# Tuning a minibinder against ribosomal protein uS5

An isoleucine stood out on one strand of the target, small ribosomal subunit protein uS5 from Katanobacteria. Three side chains of a 71-residue starting minibinder converged on it, and one also formed a hydrogen bond to its backbone.

Target sequence: MNKMQENKNTKNNNFKDKRPQQDHGGIEDRVLKIRRVSTKRAGGSSFHFSALTASGDHAGNVGVAIAKSKENINAIRKSKDKARRQMINVEITKDGSIPHEVYIKNGASKLFLKPAPLGAGIIAGGSVRQILELAGIKNVSAKIIGTNNQISNAYTLIDALKSLRKLNYKGASVKPVIEEETE

Starting binder: DKLPEEARSRLLTEVLFAYQEGKFKKARGLRIAIRRRYRALTGKDVSEKELSDLAKRFREIVGDPALYDDQ

Folding the sequences together gives this model.
């Protein structure tokens, strides 16, 4: 390898899989849950895959979606494409948080979100944490009450985020930059 | 021999289920999971190049930052 100055990483530390950088301006995707689903026992095509993914720009836009395919990788790709098309917008406060508490229920899935002060971080686990990160929310507490089903909780979280008021909701003199999201 | 695309997809799918089940969380565990399943599928040990390629593909599919080595 040539001169010492040009290759100064710590020798061939052979399993160094360094994280790519400079993707924070674009949309990032995460696989949240995959499932193998059986539909028939006798036919040849007995199985398909279901993939739950989330996508977000770390700047208030985030979406989740589920898709199916006979091949898992295709289910994931379809799901990512769908999540990117289904993004919602959350107005993030100046402290990197949400504007108010929200409690929401969808069947057995129940979530309670609270604003958190600057520096508190995301206090949440599982799919909920990943979706909040992708949305660009930096300081929030999210309590998962009820089911641990990651699919249900992901959609319940999206519903909670959709229910948040715009930051300038009380001032008739300041309008939102963009109209409220509708389906 | 490098795996046909169908076999690669099957391998990565099994690694995905292992990841989802919590059998590994970080880059080292990912490499172990690939090695084990590659051997089960082919009867041969995976080359370091193919391991690196499969791990890279897996990380891109999943998107979890924890699957990269720390600096």
């Amino acid at each position: 390898m040539n001169k010492m100055q040009e290759n100064k990483n710590t020798k061939n530390n052979n399993f160094k899989d360094k994280r790519p950088q400079q993707d924070h301006g674009g949309i990032e995707d995460r696989v949240l849950k995959i499932r193998r689903v059986s539909t028939k026992r006798a036919g040849g095509s007995s199985f398909h895959f279901s993939a739950l993914t989330a996508s977000g720009d770390h700047a208030g836009n985030v979406g989740v979606a589920i898709a199916k395919s006979k091949e898992n990788i295709n289910a994931i790709r379809k799901s990512k494409d769908k999540a990117r098309r289904q993004m919602i917008n959350v107005e993030i406060t100046k402290d990197g948080s949400i504007p108010h508490e929200v409690y929401i229920k969808n069947g057995a899935s129940k979530l309670f979100l609270k604003p958190a002060p600057l520096g508190a971080g995301i206090i949440a686990g599982g799919s909920v944490r990943q979706i909040l990160e992708l949305a660009g929310i930096k300081n929030v507490s999210a309590k998962i009450i009820g089911t641990n089903n990651q699919i249900s909780n992901a959609y319940t979280l999206i519903d909670a985020l959709k229910s948040l008021r715009k930051l300038n909701y009380k001032g008739a003199s300041v309008k939102p930059v963009i109209e409220e999201e509708t389906e | 021999d490098k795996l046909p695309e169908e076999a690669r997809s099957r391998l990565l799918t099994e690694v995905l289920f292992a990841y989802q089940e919590g059998k590994f969380k970080k880059a080292r565990g990912l490499r172990i999971a690939i090695r084990r399943r590659y051997r089960a599928l082919t009867g041969k040990d995976v080359s370091e190049k193919e391991l690196s390629d499969l791990a890279k593909r897996f990380r891109e599919i999943v998107g979890d930052p924890a699957l990269y080595d720390d600096q």

All structures and binding outcomes described here were computed predictions, not measurements. Each candidate was built from the best design so far, called the template, and compared with it.

## The first helix and its neighbor

The first candidate combined two replacements in binder helix 1, S9D and Q20F. S9 had only grazed target I73, while Q20 had rested against target K33 and that central isoleucine, I34, supplying the hydrogen bond to its backbone. Relative to the starting design, the pair was predicted to favor complex formation, and this candidate became the template.

D9 now lay against target I73, and F20 covered the target strand from V31 to I34. Binder E14 lost its salt bridge to target R36, and binder I61 lost contact with target I73. Broader packing may have outweighed these losses, but neither replacement could be credited alone.

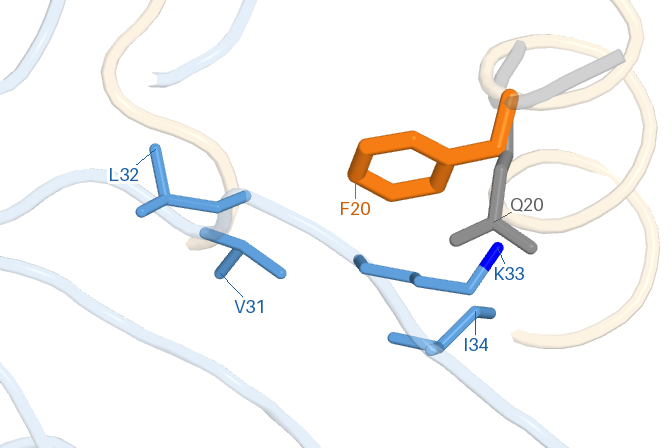
Q20F beside target V31, L32, K33 and I34, with the old side chain gray, the new one orange and target residues blue. Each close-up shows one of several predicted models, with close polar atoms joined by dashes; the discussion ignores those that don't recur across predictions.

Next came R35A in binder helix 2, where the arginine had made no lasting contact with the target. In the model, it rendered the binder about as sticky as before, and the template was kept. Alanine made no lasting contact either, suggesting that this position mattered little to the interface.

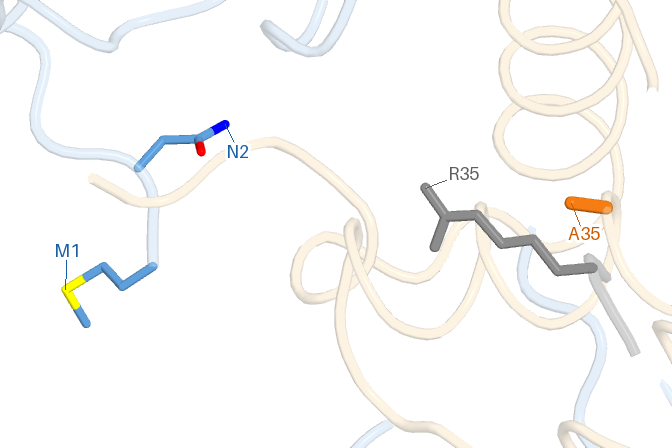
R35A, shown with target M1 and N2.

Back in helix 1, T13L replaced a threonine that had sat against target F49 and N72. This replacement was predicted to strongly disfavor binding and was dropped. The binder could no longer be placed reliably, so there were no new contacts to inspect. Leucine is larger than threonine and lacks its hydroxyl, which may have suited this partly polar spot poorly.

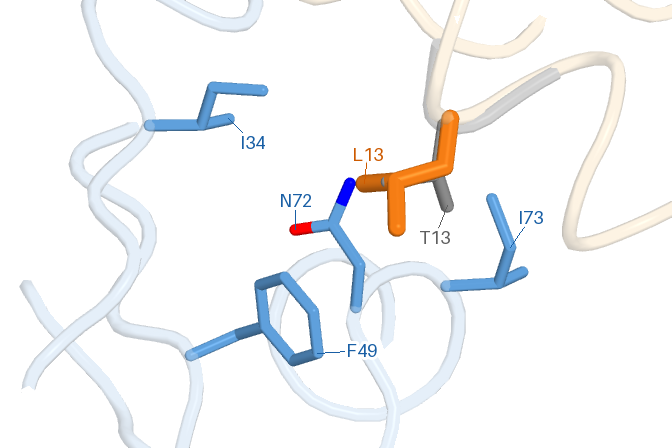
T13L laid onto the template's pose, among target I34, F49, N72 and I73.

F20R put a positive charge where the aromatic ring had covered target V31 through I34. With it, the target was expected to find the binder a far looser partner, so F20 stayed. No dependable complex emerged. A plausible reason was that arginine brought charge against hydrophobic residues and close to the positive target K33.

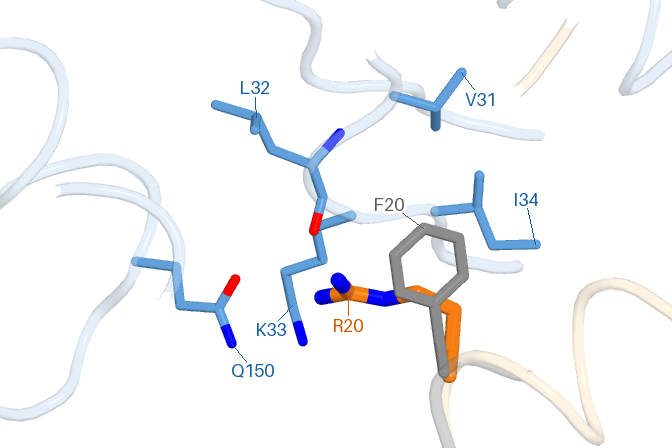
F20R laid onto the template's pose, with target V31 through I34 and Q150.

L16Y enlarged a leucine that had lightly brushed target I34, N72, I73 and I76. Relative to the template, it seemed in the prediction to sharply disfavor complex formation, and it was set aside. The binder's placement became uncertain. Light contact need not mean ample room, and the space between the target's strand and helix may not have accommodated a rigid ring.

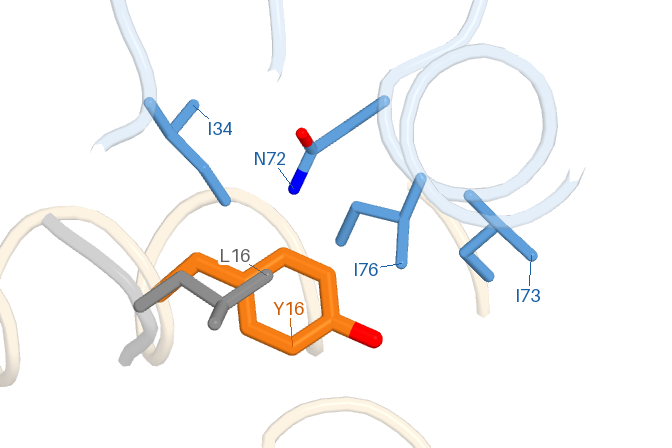
L16Y among target I34, N72, I73 and I76.

Another candidate paired F20L with I61V. F20 had covered the target strand, while I61, in binder helix 3, had leaned on target I76 and made a hydrogen bond from its backbone to target K80. Together they rendered the modelled binder much less sticky, and neither was kept. Both reduced hydrophobic surface, but with two changes and no reliable structure, the loss could not be assigned to either.

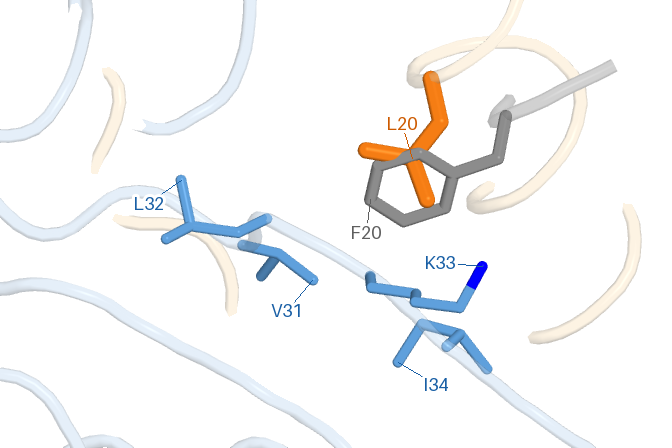
F20L, from the paired candidate, beside target V31 through I34.

F20L was then tried alone, removing the same ring from target V31 through I34. It was computed to heavily disfavor binding, leaving the template unchanged. Again no trustworthy arrangement appeared. F20L was thus sufficient for a large loss, while the effect of I61V remained unknown. Hydrophobicity was apparently not enough here, perhaps because branched leucine could neither lie flat like a ring nor hydrogen bond like the original glutamine.

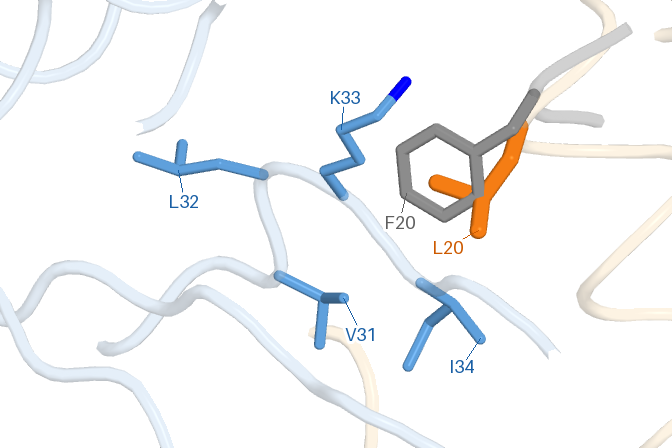
F20L alone, beside target V31, L32, K33 and I34.

## The third helix and the tail

G63D altered the loop just after binder helix 3, where the glycine backbone had made a hydrogen bond to target R30. The target was predicted to find this candidate a much looser partner, and glycine was retained. No convincing complex was obtained. Although aspartate might have been expected to pair with the arginine, the loop probably needed glycine's small size or its unusual backbone freedom.

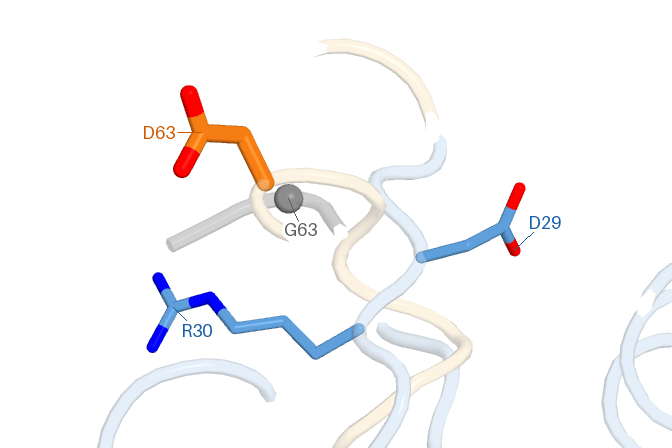
G63D laid onto the template's pose, near target D29 and R30.

Farther along the tail, Y68D replaced a tyrosine that had lain across target K18, R19 and P20. Compared with the template, it was predicted to disfavor complex formation and was not adopted. D68 merely skimmed target R19, and binder R31 and R59 both lost their salt bridges to target D17. The ring may have helped hold this stretch of the target where those arginines could reach it.

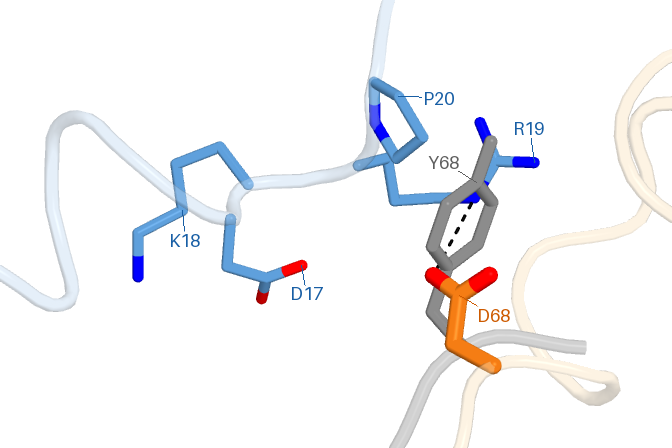
Y68D beside target D17, K18, R19 and P20.

E48K reversed a charge in binder helix 3, at a glutamate with no persistent target contact. The modelled binder came out neither appreciably more nor less sticky, so the template stood. Lysine also found no regular partner on the target, which probably explained why the reversal mattered so little.

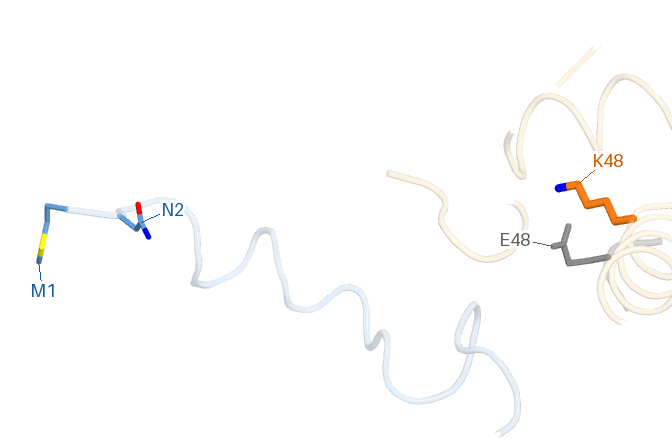
E48K, shown with target M1 and N2.

D69I replaced a tail aspartate that had touched target D17, sharing a backbone hydrogen bond with it but also bringing two negative charges together. The replacement favored binding in the prediction and entered the template. I69 made no sustained target contact, and the backbone of binder E60 lost its hydrogen bond to target K80. The gain therefore seemed to come from relieving charge repulsion rather than from new hydrophobic packing.

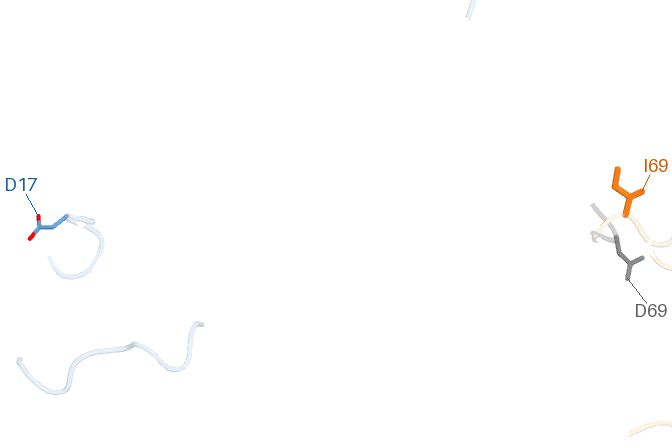
D69I, shown with target D17.

In this template, binder G63 only brushed target E28, D29 and R30, and G63W gave it the largest side chain available. With tryptophan there, the target was expected to find the binder a far looser partner, and the candidate was discarded. Its position on the target was unresolved. Since both an acidic and an aromatic residue had fared badly, limited room or backbone geometry seemed a likelier cause than charge alone.

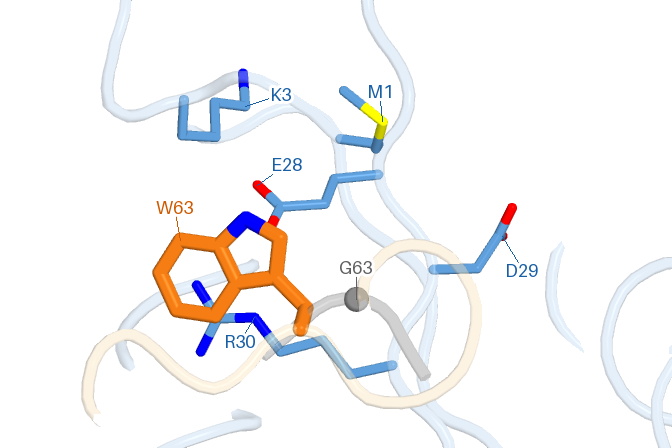
G63W with target E28, D29 and R30, along with M1 and K3.

## Around the target's central isoleucine

F20Q restored the original glutamine in place of the ring that spanned target V31 through I34. Relative to the template, it seemed to leave predicted complex formation about the same, and F20 was kept. Q20 again met target K33 and I34 and hydrogen bonded to the I34 backbone, while binder T13 gained a hydrogen bond to target N72.

Position 20 thus appeared to allow two solutions, broad aromatic contact or a neutral side chain bonding to the strand, and neither leucine nor arginine offered these. The result also cautioned against crediting the first gain to Q20F alone, although the template had changed since then.

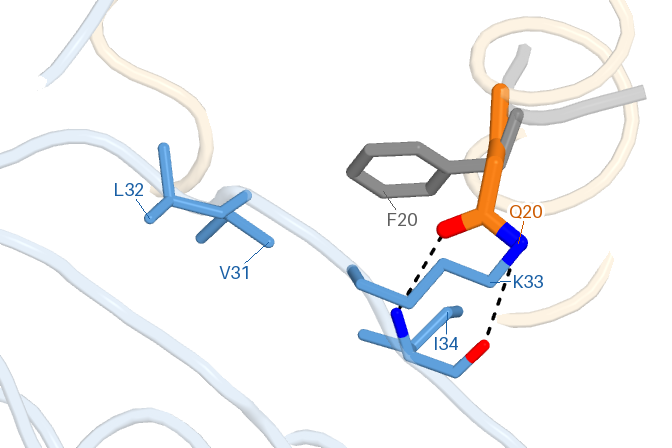
F20Q beside target V31, L32, K33 and I34.

L16M exchanged a leucine, which in this template rested on target I34, for an unbranched side chain. In the model, it rendered the binder far stickier, and the candidate became the template. M16 reached both I34 and I76 of the target, and the binder shifted its seating. Binder T13 gained a hydrogen bond to target N72, and binder E14 recovered its salt bridge to target R36. Flexible methionine probably bridged strand and helix in a way that shorter leucine and bulky tyrosine could not.

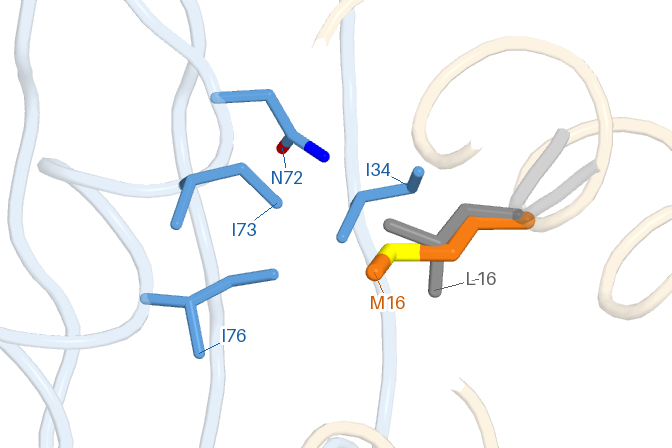
L16M, with the old binder laid onto the new pose, among target I34, N72, I73 and I76.

M16I was combined with G63Q, changing the methionine that bridged target I34 and I76 and the glycine that skirted target E28 through R30. The pair was predicted to strongly disfavor binding and was rejected. No reliable binding arrangement remained. Isoleucine may have lacked methionine's reach, and glutamine may have disturbed the loop as other glycine replacements seemed to, but their effects could not be separated.

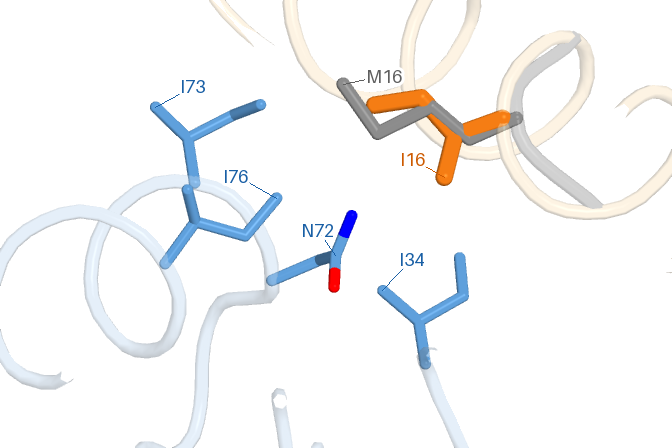
M16I laid onto the template's pose, among target I34, N72, I73 and I76.

## The interface as a whole

The best design carried S9D, L16M, Q20F and D69I. It was predicted to bind far better than the starting binder, with a confidently modelled interface.

Final binder: DKLPEEARDRLLTEVMFAYFEGKFKKARGLRIAIRRRYRALTGKDVSEKELSDLAKRFREIVGDPALYIDQ

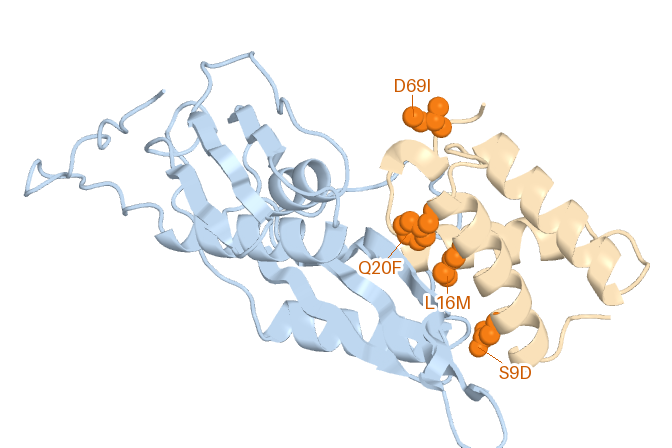
The final complex, with the target pale blue, the binder pale orange and side chains that differ from the start as orange spheres.

The predictions favored a binder whose first helix enclosed target I34, with flexible, hydrophobic methionine at 16 and either phenylalanine or glutamine at 20. Small, polar T13 suited target F49 and N72. Binder F17, which lay against target I34, R35, R36 and F49, and binder E14, which paired with target R36, were never varied. Binder D9 touched target I73, but its contribution was not isolated.

A second patch joined binder I61 to target I76 and K80, the backbone of binder V62 to that of target V31, and binder P65 to target R30. Around it, the predictions favored glycine at 63, tyrosine over aspartate at 68, and removal of the negative charge at 69. They argued against leucine at 13, tyrosine at 16, and leucine or arginine at 20, and were indifferent to the replacements tried at binder positions 35 and 48, which lacked lasting target contact.